The target is the hydrogenase maturation factor HypA from Actinomycetota.

Target sequence: MHELAIADAIVQVASRHAAGRRVVAIDVRVGHLRQVVKDSLLFSFELTAQGTALEGARLNLEAVPAAGTCRVCDAYGPLGGFPLSCARCGALNVEVLEGQELEVEAVEVETDEVEVEGQLARSGGST

Starting minibinder sequence: QDVYYDFDPEYYYEDGYYILHNSIYIYYEDEDDDYIDIYVIELYWIWDKNGNKISEEEYEYYLN

Modelled complex:
């Protein structure tokens, strides 16, 4: 089941951004072409997050629709279903340009205490 | 130093079939230095020219 592999990737990316802090929520964009069943991914995430700083975090999924060019009506627009079809004319002869996303958009972390000194530094590791 | 998942799905028509191909990296973390084995899952969804979903086994059979 590929949702488990996707959940594992989300946990790894979010854990890196959290840098040891407890994670409250994760926002992920998932494209139509990823063929993700939402409830399966949520369940897989819950399992994969157990015993990590992500345990109990909310996984917020944004579905990104497929879009592209219809080679019959020559328009850019939404593509739906599978096989992908032009929403305008129903043709199957399309070129996909959007809907391939698998992105961790945001990681919300919990800070139990804050000892913030100095200024916000860019990542980049100037030392 | 993690390896990222950055493979885009491919969607194409070939020999009377619509094919969606995903490759997913999975890292197995060893307890040393976070070095992990990489293994790839190849996933295919296949539809015939009429839009009927078919199995990988059926598709592979017709490829010979």
């Amino acid at each position: 089941m590929h949702e488990l592999a996707i959940a594992d990737a989300i946990v790894q990316v979010a854990s890196r951004h959290a840098a040891g802090r407890r994670v409250v929520a994760i926002d992920v964009r998932v494209g139509h072409l990823r063929q993700v069943v939402k409830d399966s991914l949520l369940f897989s995430f819950e399992l994969t997050a157990q015993g990590t700083a992500l345990e109990g975090a909310r996984l917020n999924l944004e579905a990104v629709p497929a879009a592209g060019t219809c080679r019959v009506c020559d328009a850019y627009g939404p593509l739906g279903g599978f096989p992908l079809s032009c929403a305008r004319c129903g043709a199957l002869n399309v070129e996909v340009l959007e809907g391939q996303e698998l992105e961790v958009e945001a990681v919300e972390v919990e800070t139990d205490e804050v000892e913030v000194e100095g200024q916000l530094a860019r990542s980049g590791g100037s030392t | 130093q993690d390896v990222y998942y950055d493979f885009d799905p491919e969607y194409y028509y070939e020999d009377g079939y619509y094919i969606l191909h995903n490759s997913i990296y999975i890292y197995y973390e060893d307890e040393d230095d976070d070095y992990i084995d990489i293994y790839v899952i190849e996933l295919y969804w296949i539809w015939d020219k009429n839009g009927n979903k078919i199995s990988e086994e059926e598709y592979e059979y017709y490829l010979n």

Nothing here is measured: all structures and effects on binding are a model's predictions.

Problem: Binder Y11 rests on target F82, L84 and V96 and hydrogen-bonds to the L84 backbone. Binder Y18 covers target P83 and L92, and binder K49 grazes L92. Does the design bind better with Y11M/Y18T/K49S?

Solution: No, it is predicted to bind far worse, and the model cannot place it reliably. Losing two aromatic rings from a hydrophobic patch is a plausible cause.

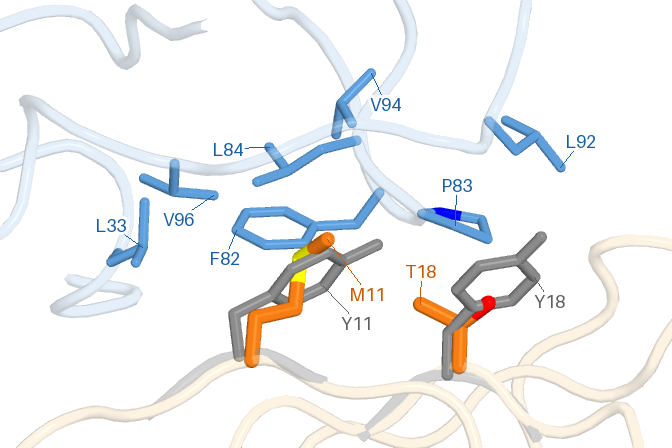
Y11M and Y18T overlaid on the earlier pose, with old side chains gray, new ones orange, and target residues including F82, P83 and L84 blue. The close-ups each come from a single predicted structure, whose polar contacts are dashed; the text counts only contacts that most of the models share.

Problem: Binder F7 makes a backbone hydrogen bond to target R34, while Y11 sits on the target's F82 patch and G51 skims it. Is F7E/Y11H/G51V harmful or helpful to the complex?

Solution: Very harmful, by prediction, leaving no dependable pose. Replacing two aromatics with more polar residues may cost hydrophobic contact.

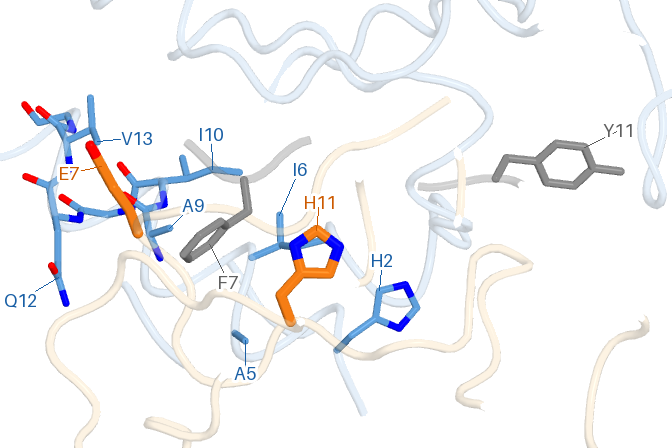
Y11H and F7E overlaid on the earlier pose, with target A5, I6 and A9.

Problem: Binder P9, in the first strand, lies against target L33, R34 and Q100. Binder I38 and Y44, in the third, make no lasting target contact. Would P9V/I38T/Y44W make the binder better?

Solution: Probably, yes, and by a large margin, so this becomes the baseline. V9 keeps proline's partners, and binder Y5 and F7 gain contact with target A5. Valine may regularize the strand, though its effect is not isolated.

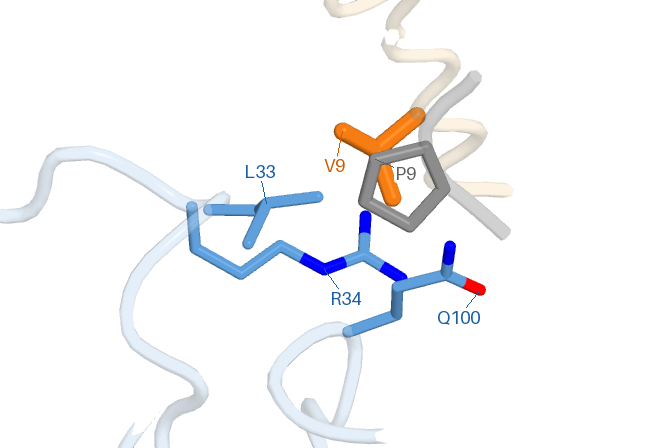
P9V with target L33, R34 and Q100.

Problem: Binder Y5 lies along target A5, D8, A9 and Q12, hydrogen-bonding to D8. Binder V3 grazes target Q12, V9 meets target L33, R34 and Q100, and W45 touches target Q35. Could V3I/Y5L/V9G/W45F give a tighter hold?

Solution: No, the predicted hold is far looser. The binder shifts, I3 reaching target V13, R16 and H17, and L5 meeting target A9, L102 and V104. F45 keeps its partner, but G9 only brushes target Q100. Flexible glycine and the missing tyrosine may unseat the strand.

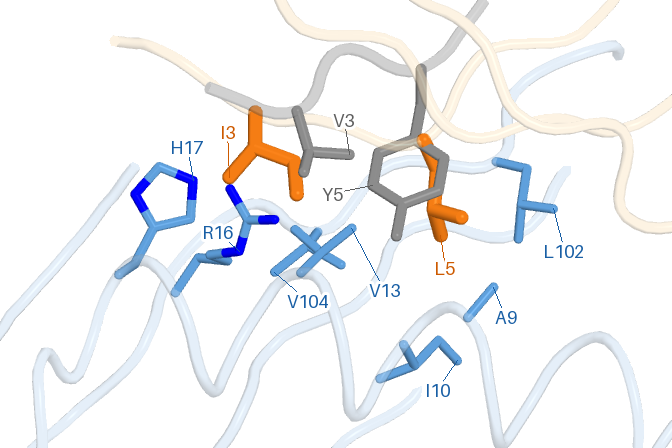
Y5L and V3I with target A9, H17 and L102, the old binder overlaid on the new pose.

Problem: Binder Y5 lines the target's first helix, binder D8 grazes target R34, and W45 meets target Q35. Which way does affinity move with Y5I/D8I/W45Y?

Solution: Downward, in the model. I8 and Y45 keep the old contacts, but I5 retains only target A9. Isoleucine's shorter reach and lack of a hydroxyl are likely to blame.

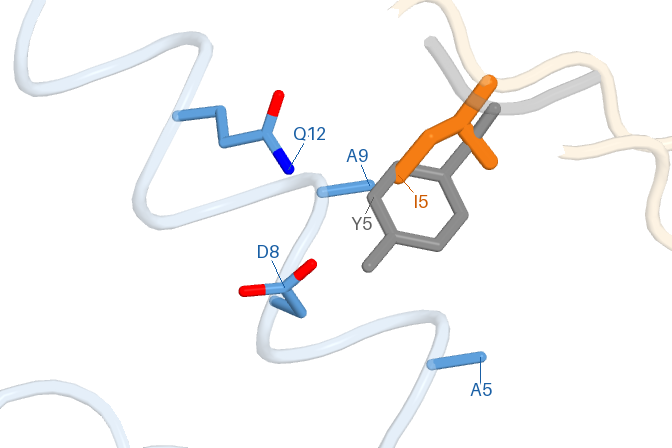
Y5I with target A5, D8, A9 and Q12.

Problem: Binder F7 nestles among target A5, I6, A9 and L102, and binder I24 touches target H2 and A5. Is F7I/I24L a tighter or looser binder than the baseline?

Solution: Looser, by prediction. I7 keeps only target L102, while L24 meets target A5 and I6. Isoleucine seems too small to span the surface that the ring covers.

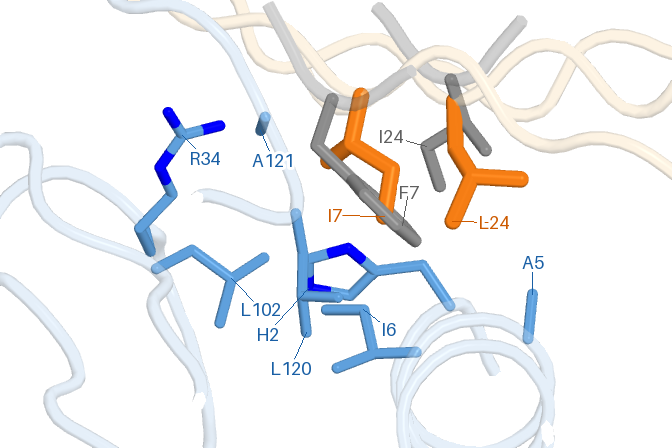
F7I and I24L with target H2, A5, I6 and L102.

Problem: Binder Y11 contacts target F82, L84 and V96, and W45 rests on target Q35. Does the design bind better with Y11L/W45L?

Solution: No, predicted binding is far worse. L45 still reaches target Q35, but L11 loses target F82 and the hydrogen bond to L84. Hydrophobicity alone appears insufficient at position 11.

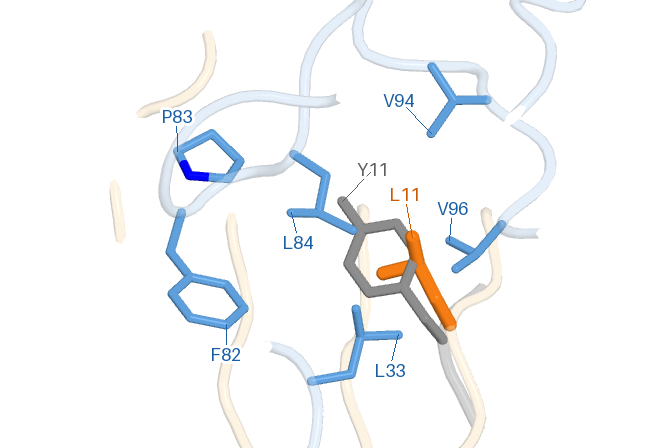
Y11L with target F82, L84 and V96.

Problem: Binder V9 sits against target L33, R34 and Q100, and binder loop residue G51 skims target P83. Is V9F/G51W harmful or helpful?

Solution: Harmful, the model says. F9 trades target R34 for V96, and W51 covers target F82, P83 and L92. However, binder F7 loses its backbone hydrogen bond and Y11 loses target F82, so the added bulk may displace better contacts.

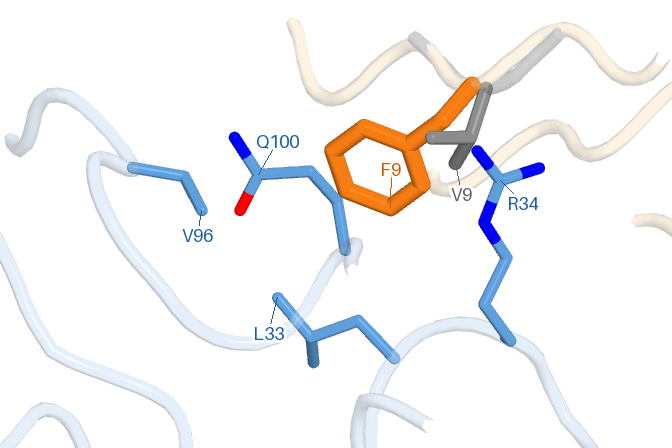
V9F with target L33, R34, V96 and Q100.

Problem: Binder F7 bridges the target's first helix and L102, binder D8 grazes target R34, and L20 touches target L33, Q35 and F82. Would F7E/D8L/L20F improve the binder?

Solution: Probably not; it looks far worse, with no trustworthy placement. A carboxylate on that nonpolar surface is a likely contributor.

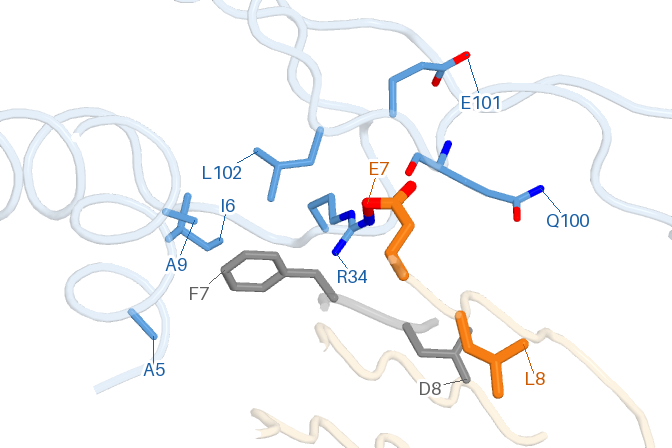
F7E and D8L with target I6, R34 and L102.

Problem: In the binder's third strand, L43 touches target H2, and W47 covers target F82 and P83. Could L43S/W47L tighten the hold?

Solution: No, the modelled hold loosens. S43 leaves target H2 and only brushes Q35, while L47 keeps both partners. The smaller side chains probably bury less surface.

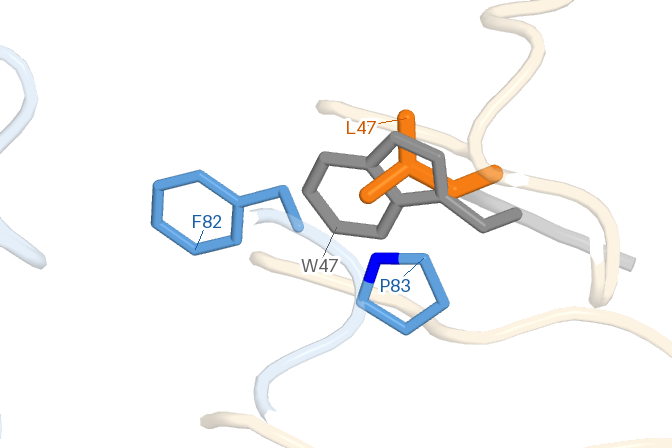
W47L with target F82 and P83.

Problem: Binder Y5 lines the target helix, V9 meets target L33, R34 and Q100, and W47 covers target F82 and P83. Binder Y25 has no stable partner. Where does affinity go with Y5L/V9L/Y25F/W47Y?

Solution: Sharply downward, by prediction. Without a reliable pose, contacts cannot explain it, although losing Y5 is again a suspect.

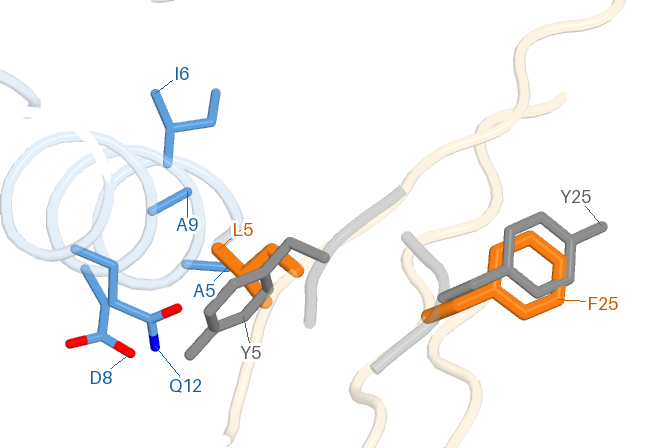
Y5L and Y25F overlaid on the earlier pose, with target A5, D8 and Q12.

Problem: Binder Y5 and F7 both lean on target A5 and A9, and G51 skims target P83. Is Y5R/F7R/G51T tighter or looser than the baseline?

Solution: Looser, as modelled. R5 and R7 form salt bridges with target E103 and E101 respectively, and T51 meets target P83. But the binder shifts, and its I24 leaves target H2 and A5. The charge pairs apparently cannot repay the lost helix packing.

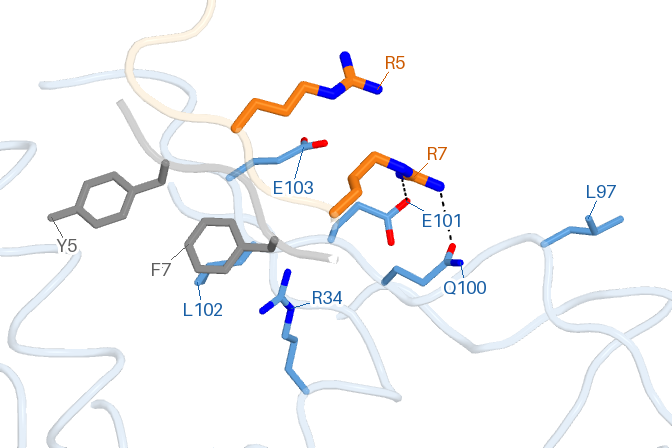
F7R and Y5R with target E101 and E103, the old binder overlaid on the new pose.

Problem: Binder V3 grazes target Q12, Y5 hydrogen-bonds to target D8, and L43 touches target H2. Does V3I/Y5I/L43W bind better?

Solution: No, far worse in the model. W43 adds target I6 and a hydrogen bond to Q35, but I5 loses target A5 and D8. Binder F7 also loses target A5, I6 and its bond to R34. Losses along the first strand probably outweigh the gains.

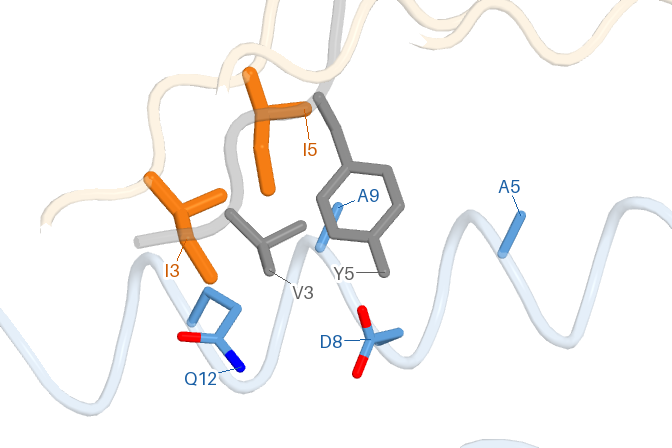
Y5I and V3I with target A5, D8, A9 and Q12.

Problem: Binder D8 grazes target R34, K49 grazes target L92, and binder D2 and K53 have no steady partners. Is D2Y/D8E/K49R/K53L harmful or helpful?

Solution: Helpful, by prediction, and it becomes the baseline. E8 and R49 keep the same charges and light touches, while Y2 and L53 gain no partners. The contacts do not explain the improvement.

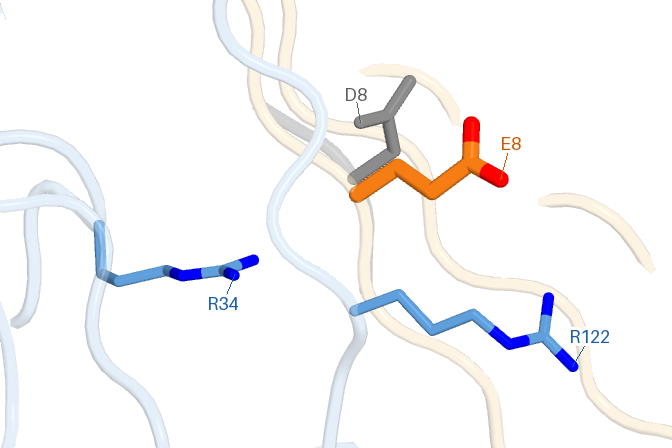
D8E with target R34 and R122.

Problem: Binder Y11 hydrogen-bonds to target L84 within the hydrophobic patch, L43 touches target H2, and G51 skims target P83. Would Y11V/L43T/G51W make a better binder?

Solution: Probably not; it looks far worse. The pose shifts, and although W51 covers target P83 and L92, V11 and T43 scarcely reach the target. Valine is likely too short to replace tyrosine.

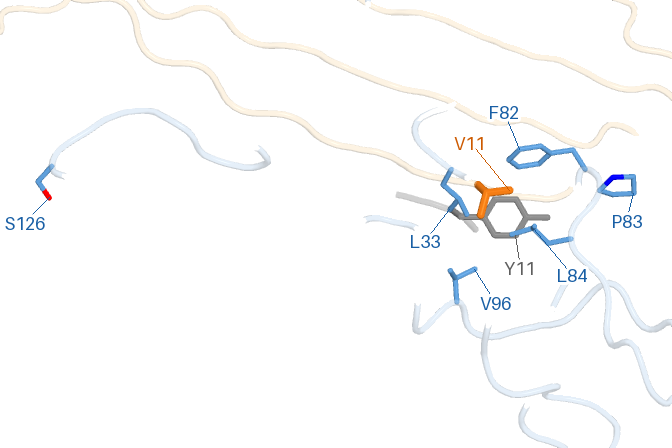
Y11V with target F82, L84 and V96.

Problem: Binder N22, in the second strand, hydrogen-bonds to the backbone of target L33 and R34. Binder loop residue D33 makes no lasting contact. Could N22L/D33Y give a tighter hold?

Solution: Yes, the predicted hold is tighter, and this becomes the baseline. L22 lies against target R34, while Y33 finds no steady partner. Leucine may suit arginine's aliphatic stem and cost less to desolvate, though either mutation could be responsible.

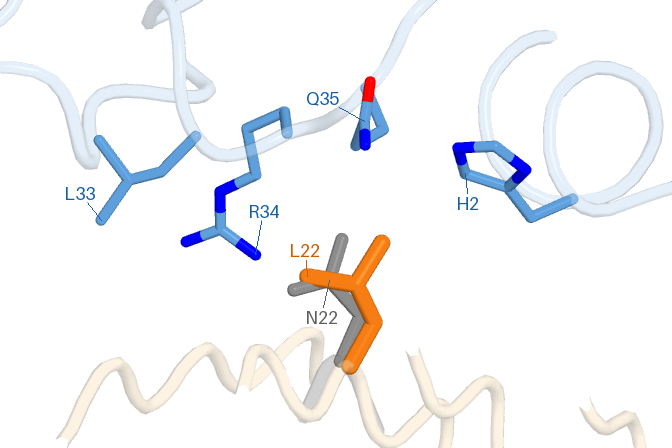
N22L with target L33, R34 and Q35.

Problem: Binder L20 touches target L33, Q35 and F82, and I24 meets target H2 and A5. Which direction does affinity take with L20F/I24Y?

Solution: Downward, in the model. F20 keeps the same partners, and Y24 trades target A5 for I6 and bonds to the R34 backbone. Yet binder Y5 loses its hydrogen bond and Y11 loses target F82, suggesting that the larger rings crowd the interface.

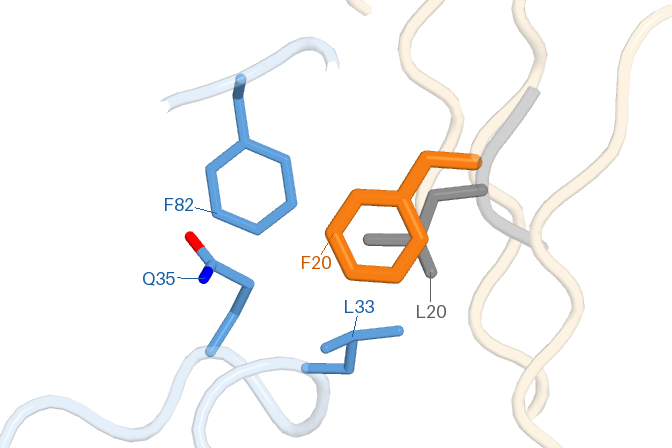
L20F with target L33, Q35 and F82.

The best design combines P9V/I38T/Y44W, D2Y/D8E/K49R/K53L and N22L/D33Y. It is predicted to be far better than the start, with a confidently modelled interface.

Final sequence: QYVYYDFEVEYYYEDGYYILHLSIYIYYEDEDYDYIDTYVIELWWIWDRNGNLISEEEYEYYLN

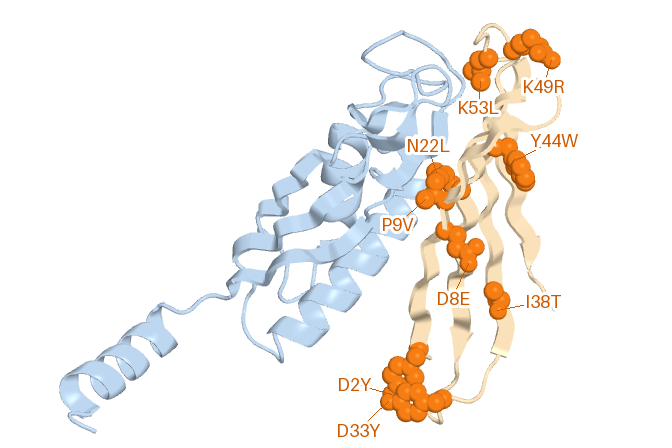
The final complex, with the target pale blue, the binder pale orange and side chains changed from the start as orange spheres.

The predictions favor a binder whose first strand spans two target surfaces. At the target's first helix, binder Y5 supplies a ring and a hydrogen bond to target D8, and F7 bridges to target L102. At the patch of target F82, L84 and V96, binder Y11 combines aromatic packing with a bond to the backbone. Between them, compact valine is favored at position 9.

Around this core, the model prefers aromatic Y18 and W47 over target P83, W45 against target Q35, and medium aliphatic side chains at binder positions 20, 22, 24 and 43. It disfavors shrinking the rings at 5, 7 and 11, placing charges at 5 or 7, and adding bulk that wins new contacts at the expense of existing ones. Because every variant carries several mutations, these preferences for single positions remain inferences.